The target is a sterol carrier family protein from bacteria, and its sequence may be one domain of a longer protein.

Target sequence: MNEVIKTAIHALEEKLPNGFDGSVKFEIENEGSVIVNETGCSESSDEADCTLTADKETFQDIMSGDLNSTAAFMQGKLKVDGDMGMAMRLASILA
Starting binder sequence: SEEEEEEEEVDIEIFARNFEKLMRALRRMAERGGEAEAFRLARAPAENVVEELPDPDDRAEFEAALEAGKEDVDEFIEEAIRSVRRIMRRRRQ

Backbone model:
């Protein structure tokens, strides 16, 4: 497991200690994918109800609080496929 | 000037389209009984619009639109989209 994925999992676990009511896949360009669901967070390429796609720097800025994820989406730095309402609920938790 | 090749024109179009996508998602959430959550989640998109508006008159216009719809999520969405589109069109000039 590479360090980018490991760091993403740790950050997500801190913000979602009891998992998430939904399934969201984070596709980190050139690094891999992480899924968050009711059981927690893990490296996975499975299907999810919502997929968020961005480069490494964008995800790192979002997780550190330096970039608002809604702003990233509106600017086109973060792509959202699937259930947008689910994405917005997750974004509010990760803020 | 619509036919000028400006990166800002692409960014403005993407920005407005993505804002509208967020507003449609809020409408769907409200339809499922989540009106209060939809209003709470609208804060981030609204703050992002304010951050993008350097002109204080545009900021005041957008904030007035949000105030007009603060008790009805459908009104909120209509006014917010209308205001953003007008303001972004002016920025393309």
């Amino acid at each position: 497991m590479n360090e980018v994925i490991k760091t993403a999992i740790h950050a997500l676990e801190e913000k979602l200690p009891n998992g998430f009511d939904g399934s969201v896949k984070f596709e980190i360009e050139n690094e891999g994918s992480v899924i968050v669901n009711e059981t927690g967070c893990s490296e996975s390429s499975d299907e999810a109800d919502c997929t968020l796609t961005a480069d490494k720097e964008t995800f790192q800025d979002i997780m550190s609080g330096d970039l608002n994820s809604t702003a990233a989406f509106m600017q086109g730095k973060l792509k959202v496929d699937g259930d947008m309402g689910m994405a917005m609920r997750l974004a509010s938790i990760l803020a | 000037s619509e036919e000028e090749e400006e990166e800002e024109e692409v960014d403005i179009e993407i920005f407005a389209r993505n804002f509208e996508k967020l507003m449609r998602a809020l409408r769907r959430m409200a339809e499922r009984g989540g009106e209060a959550e939809a209003f709470r989640l609208a804060r981030a998109p609204a703050e992002n619009v304010v951050e993008e508006l350097p002109d204080p008159d545009d900021r005041a216009e957008f904030e007035a639109a949000l105030e007009a719809g603060k008790e009805d999520v459908d009104e909120f969405i209509e006014e917010a989209i209308r205001s953003v589109r007008r303001i972004m069109r002016r920025r393309r000039q």

The structures here are computer models, and the binding outcomes are likewise estimates computed from predicted interface scores; nothing has been measured.

The first design changed four binder residues: E2K and E3L in helix 1, L26F in helix 2 and L41F in helix 3. Judged against the running best, here the starting design, this variant's predicted hold on the target was much looser, so none of it was kept. Residues 2 and 3 had no steady target contact before or after. Phe26 still met the target's Met88, while Phe41 kept Met88 but swapped Arg89 for Ser92. The binder's Glu52 even gained a hydrogen bond to the target's Gln75. The contacts don't explain so large a drop.

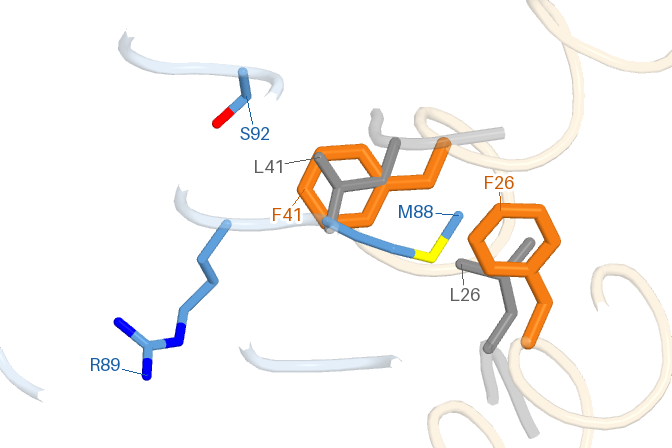
Close-up of L41F and L26F on the binder, with the old side chains in gray, the new ones in orange and target residues Met88, Arg89 and Ser92 in blue. The close-ups each come from a single predicted structure, whose polar contacts are dashed; some don't hold up in repeat predictions, and the text doesn't count them.

Next came N18H and L26Q in helix 2 together with L41G in helix 3. Relative to the best design so far, the combination was predicted to strongly disfavor complex formation with the target, and it was dropped. Asn18 had used its side chain to hydrogen-bond to the backbone of the target's Phe73, while Leu26 and Leu41 covered Met88. The model could not place the new residues reliably. Two greasy contacts with Met88 were replaced by a polar side chain and by none at all, which probably hurt, though the three substitutions can't be separated.

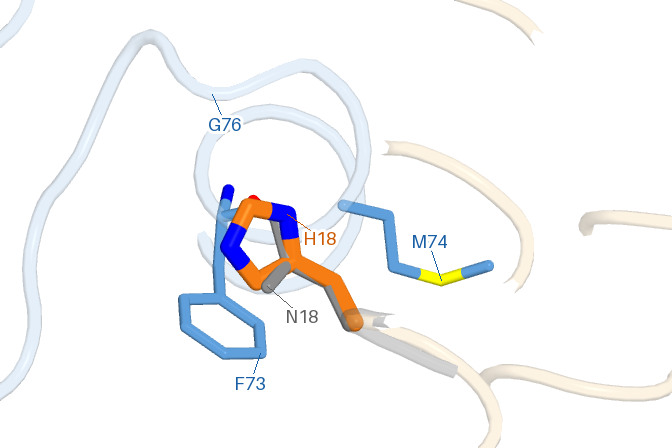
Close-up of N18H, with the variant laid onto the earlier design's pose, near target residues Phe73, Met74 and Gly76.

F15V was a single substitution in helix 2. In this variant, the binder's hold on the target was predicted to be stronger, and Val15 was carried forward. Phe15 had rested against the target's Met74, and Val15 did too. Since the contact partner didn't change, the likeliest reason is size: a smaller nonpolar side chain may suit this spot better than a bulky ring.

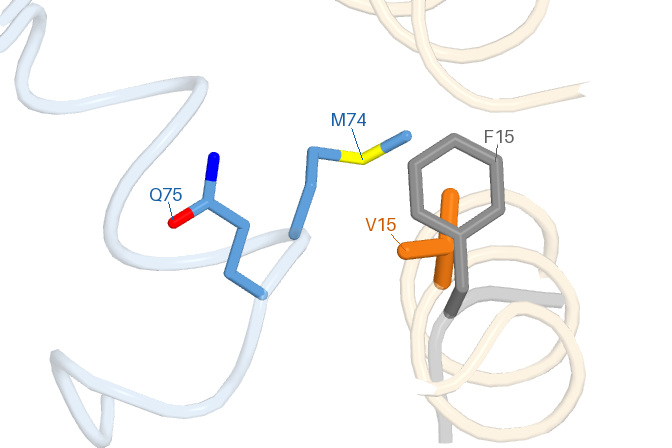
Close-up of F15V on the binder, with target residues Met74 and Gln75.

The next design combined K21Y and M29L in helix 2 with E37Q in helix 3. Introducing these three was predicted to lower binding to the target by a wide margin, so the Val15 design remained the best so far. Tyr21 actually made more contact than Lys21, touching Phe73 and Met84 on the target. Against that, Leu29 lost the contact Met29 had with Gly85, and Gln37 had only a faint contact with Arg89. Glu37 carries a charge opposite to Arg89's and glutamine doesn't, so that exchange may have contributed.

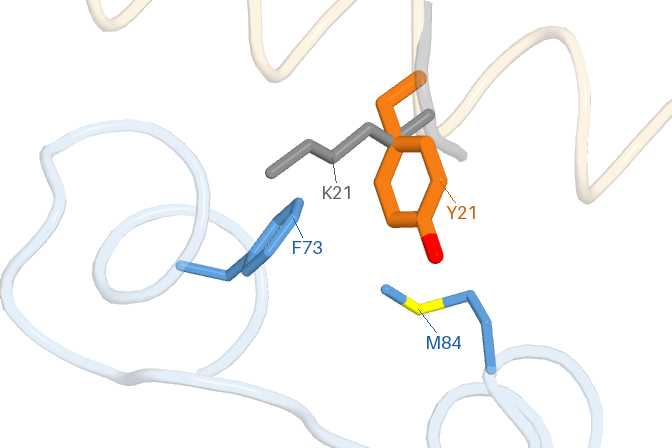
Close-up of K21Y on the binder, with target residues Phe73 and Met84.

L41F then appeared alone, in helix 3. The grip of this variant on the target was predicted to loosen greatly, and Leu41 stayed. Phe41 touched both Met88 and Arg89, where Leu41 had touched only Met88, and Pro45 picked up Met74. However, the binder's Glu37 lost its contact with Arg89. One inference is that the larger aromatic ring is poorly accommodated here, so more contacts did not mean a better design.

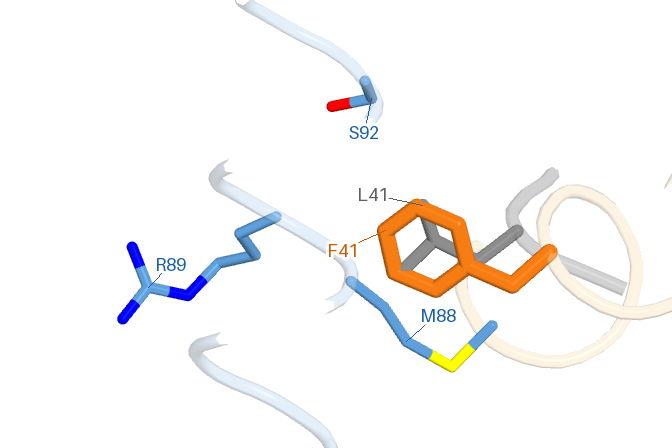
Close-up of L41F on the binder, with target residues Met88, Arg89 and Ser92.

Another design joined N18F in helix 2 to L41F and V49I in helix 3. Judged against the best design so far, its hold on the target was predicted to be far looser, and it was set aside. Asn18's side chain had been hydrogen-bonding to the backbone of Phe73 and Met74, which a phenylalanine side chain cannot do. That loss may matter, but L41F had already scored badly alone, and the model gave no dependable placement for any of the three.

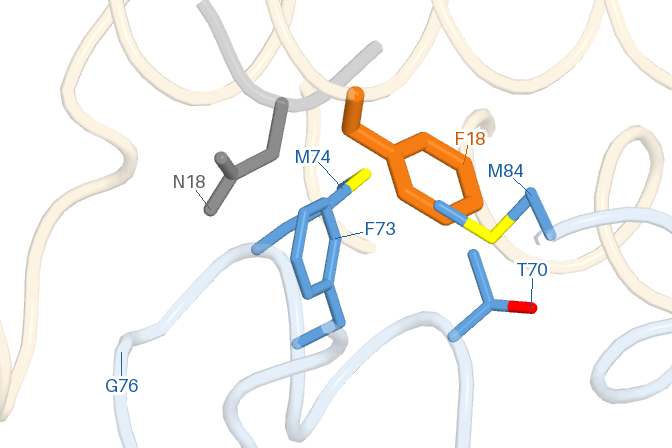
Close-up of N18F on the binder, with target residues Thr70, Phe73, Met74, Gly76 and Met84.

N18G, F19K and M29T all fell in helix 2. Relative to the running best, this trio seemed, by prediction, to disfavor complex formation with the target severely, so it went no further. Glycine has no side chain to replace Asn18's hydrogen bonds, and Lys19 put a charge where Phe19 had sat against Met74. Either could be costly; the design doesn't say which, and its modelled interface was unreliable.

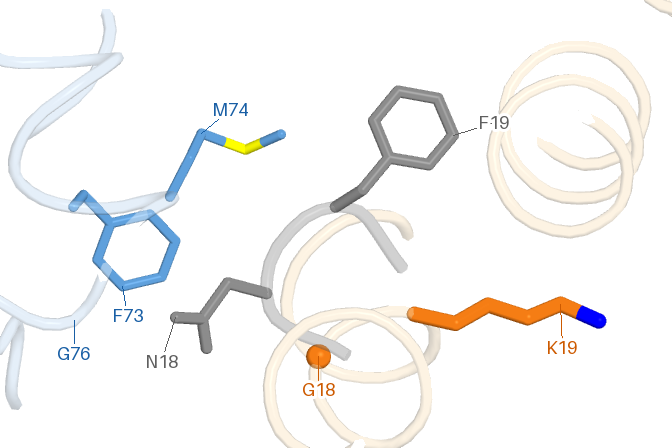
Close-up of N18G and F19K, with the variant laid onto the earlier design's pose, near target residues Phe73, Met74 and Gly76.

The following design carried V10T in a loop, I14Y and N18G in helix 2, and L41K in helix 3. In this variant, the binder's hold on the target was predicted to be much weaker, and the best design so far was unchanged. Val10 had touched Gln75, Ile14 had brushed Met74, Gln75 and Gly76, and Leu41 had covered Met88. A charged lysine is a poor substitute for leucine against methionine, a plausible part of the loss, but no new contact could be placed with confidence.

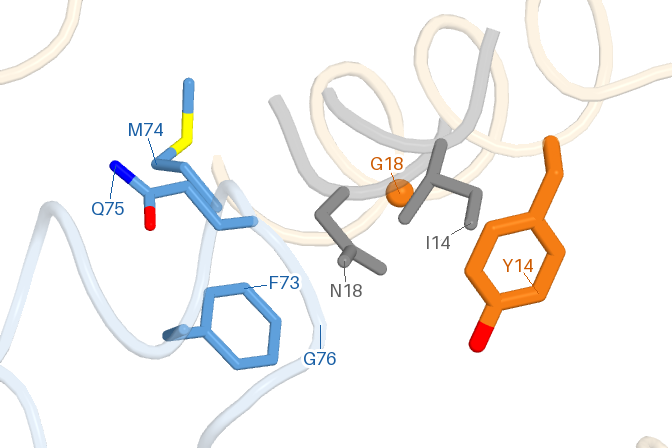
Close-up of N18G and I14Y, with the variant laid onto the earlier design's pose, near target residues Phe73, Met74, Gln75 and Gly76.

A60R was a lone substitution in helix 4. Introducing it was predicted to leave binding to the target essentially intact, so Ala60 was retained. Neither Ala60 nor Arg60 had a steady target contact, which fits the flat result. Pro45 gained a contact with Met74, without a visible benefit.

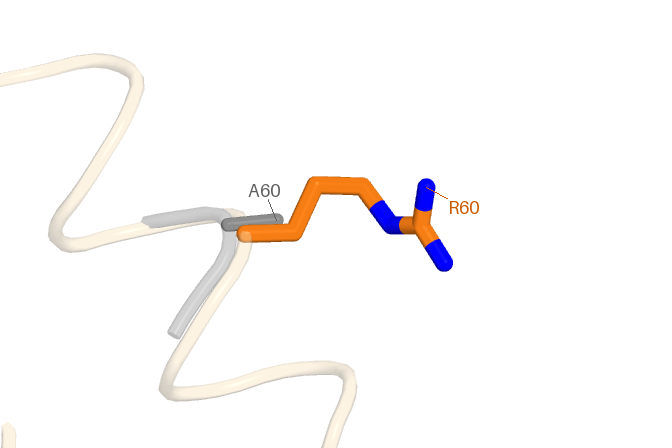
Close-up of A60R on the binder, where no target residue is close enough to be drawn.

V15P in helix 2 was then combined with L41F and E52Y in helix 3. The grip of this variant on the target was predicted to loosen drastically, and it was discarded. Pro15 kept only a light touch on Met74, Val10 lost Gln75, and Tyr52 grazed Gln75 where Glu52 had hydrogen-bonded to it. Proline tends to disrupt helices, a possible factor at position 15, though L41F was again present.

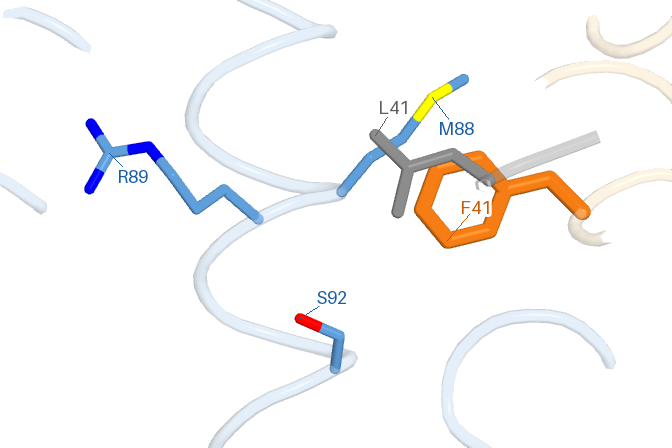
Close-up of L41F on the binder, with target residues Met88, Arg89 and Ser92.

Next were L26I in helix 2 and E37Y and P45H in helix 3. Judged against the running best, this design's hold on the target was predicted to be much looser, and it was not adopted. Leu26 had covered Met88, Glu37 had met Arg89, and Pro45 had sat against Thr70. Tyr37 gave up the negative charge facing Arg89, which may have hurt, but the new side chains had no trustworthy placement.

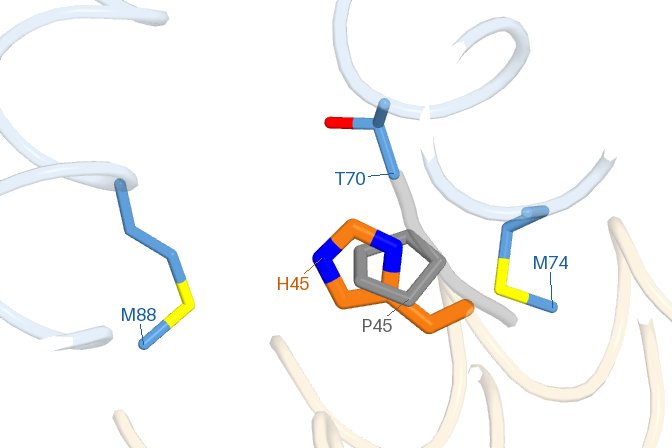
Close-up of P45H on the binder, with target residues Thr70, Met74 and Met88.

Another design brought L22E in helix 2 together with E37D, A44L and P45W in helix 3. Relative to the best design so far, it was predicted to disfavor complex formation with the target by a large margin, and all four were dropped. Leu22 had touched Phe73, Met74, Met84 and Met88, a thoroughly nonpolar group. A charged glutamate is probably unwelcome there, though the other three substitutions may share the blame.

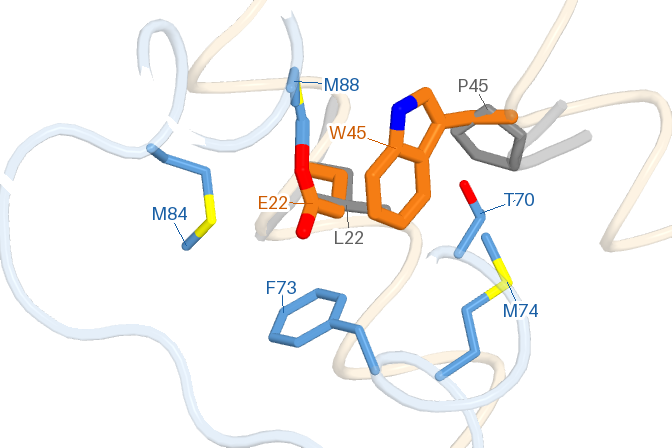
Close-up of L22E and P45W on the binder, with target residues Thr70, Phe73, Met74, Met84 and Met88.

N18R and F19Y in helix 2 were paired with P45F and N48V in helix 3. In this variant, the binder's hold on the target was predicted to be far weaker, and the best design so far stood. Asn18 lost its place to a longer, charged side chain, which may not fit where the compact asparagine did. Asn48 had touched Ala71 and Met74; what Val48 did here is unknown, because the modelled interface was not dependable.

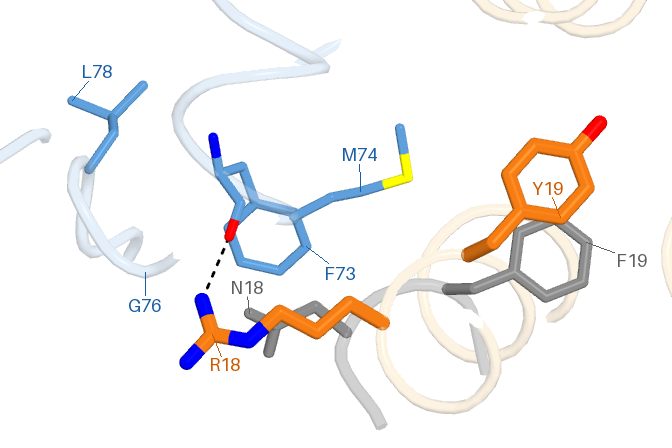
Close-up of N18R and F19Y on the binder, with target residues Phe73, Met74, Gly76 and Leu78.

The next set was V10F in the loop, L22F in helix 2, and E37Q and E52P in helix 3. Introducing it was predicted to lower binding to the target sharply, so nothing was carried over. Phe10 kept Gln75, and Phe22 still reached Thr70, Phe73, Met74 and Met88, though not Met84. Gln37 and Pro52 lost their target contacts altogether. Losing those polar contacts to Arg89 and Gln75 is a reasonable suspect.

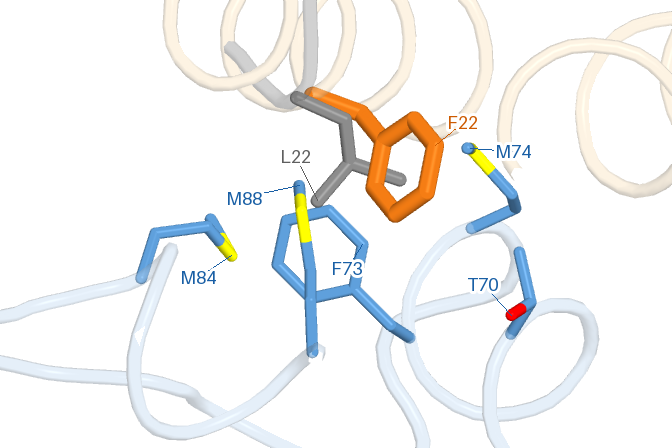
Close-up of L22F on the binder, with target residues Thr70, Phe73, Met74, Met84 and Met88.

N18W and L26H in helix 2 came with P45V and N48V in helix 3. The grip of this variant on the target was predicted to loosen greatly, and it was rejected. Tryptophan is much larger than asparagine and may not fit at position 18, while His26 replaced a nonpolar partner of Met88. With no reliable placement, the four effects stay tangled.

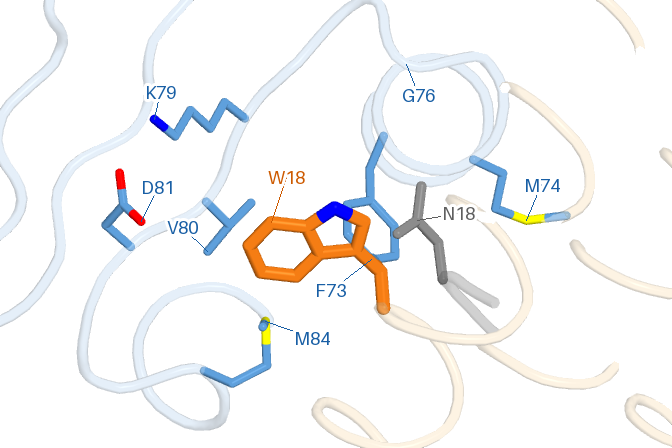
Close-up of N18W on the binder, with target residues Phe73, Met74, Gly76, Lys79, Val80, Asp81 and Met84.

V15I and M29L in helix 2 were joined by V49L in helix 3. Judged against the running best, this design's hold on the target was predicted to be firmer, and all three were carried forward. Ile15 touched Gln75 as well as Met74, perhaps helped by its slightly longer side chain. Leu29 lost Gly85, Leu49 still only grazed Met74, and elsewhere Lys21 gained Phe73 and Pro45 gained Met88, while Val10 lost Gln75. No single substitution can claim the gain.

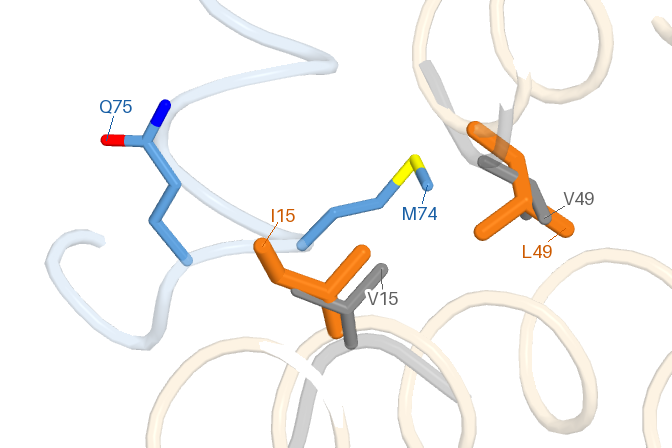
Close-up of V15I and V49L on the binder, with target residues Met74 and Gln75.

The next design had I14K and I15V in helix 2, and N48V and E52F in helix 3. Relative to the best design so far, it was predicted to favor complex formation with the target, and it took over that place. Lys14 kept Ile14's light contacts, and Val15 kept both Met74 and Gln75. Val48 added Thr70 to Ala71 and Met74, while Phe52 traded a hydrogen bond to Gln75 for contact with Ala71 and Gln75. More nonpolar surface near Ala71 may have helped, but the four changes were never separated.

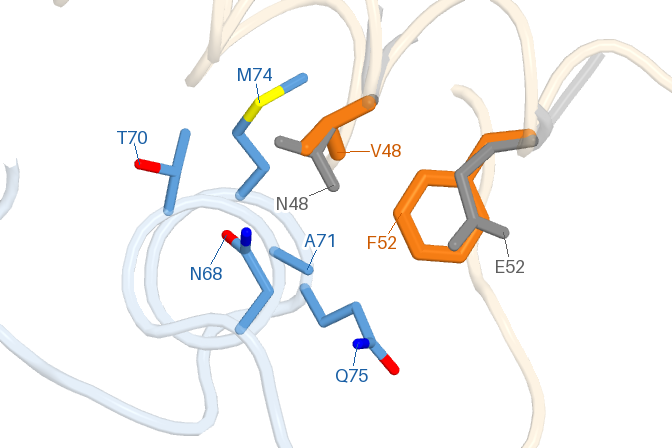
Close-up of N48V and E52F on the binder, with target residues Asn68, Thr70, Ala71, Met74 and Gln75.

That was the final design and the best overall, predicted to bind far better than the starting one. It differs at positions 14, 15, 29, 48, 49 and 52.

Final binder sequence: SEEEEEEEEVDIEKVARNFEKLMRALRRLAERGGEAEAFRLARAPAEVLVEFLPDPDDRAEFEAALEAGKEDVDEFIEEAIRSVRRIMRRRRQ

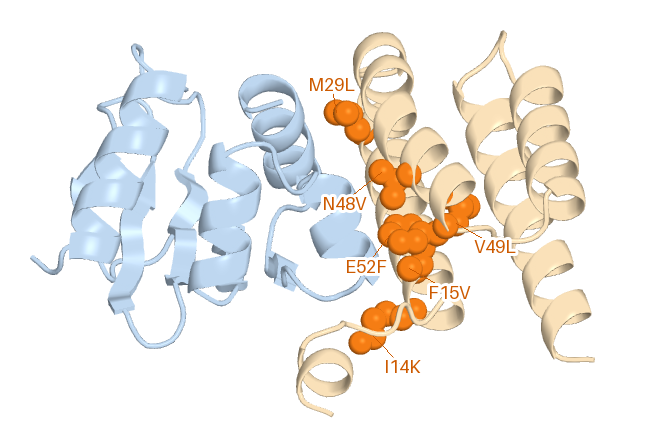
The whole final complex, with the target in pale blue, the binder in pale orange and the side chains that differ from the start as orange spheres.

What does this target want from a binder? The predictions favor a nonpolar helix 2 surface over Phe73, Met74, Met84 and Met88, supplied by Phe19, Leu22, Ala25 and Leu26. Position 15 favors a modest branched side chain, valine or isoleucine, over phenylalanine; F15V showed this alone. Leu41 is the other clear case, since L41F alone was heavily penalized despite keeping Met88.

Asn18 looks worth keeping for its side-chain hydrogen bonds to the backbone of Phe73 and Met74. Every replacement fared badly, but always in company. The same caution applies to Glu37, which forms a salt bridge with Arg89 in the final model, and to Pro45 against Thr70. Glu8 also pairs with the target's Lys77 there, though it was never varied.

Around Ala71, Val48 and Phe52 appear in the best design, yet N48V also sat in two poor ones, so its value may depend on its neighbors. Position 60, away from the interface, tolerated arginine without gain. Overall, the predictions advise against charge facing the methionines, against bulk at 15 and 41, and against judging a substitution by its number of contacts alone.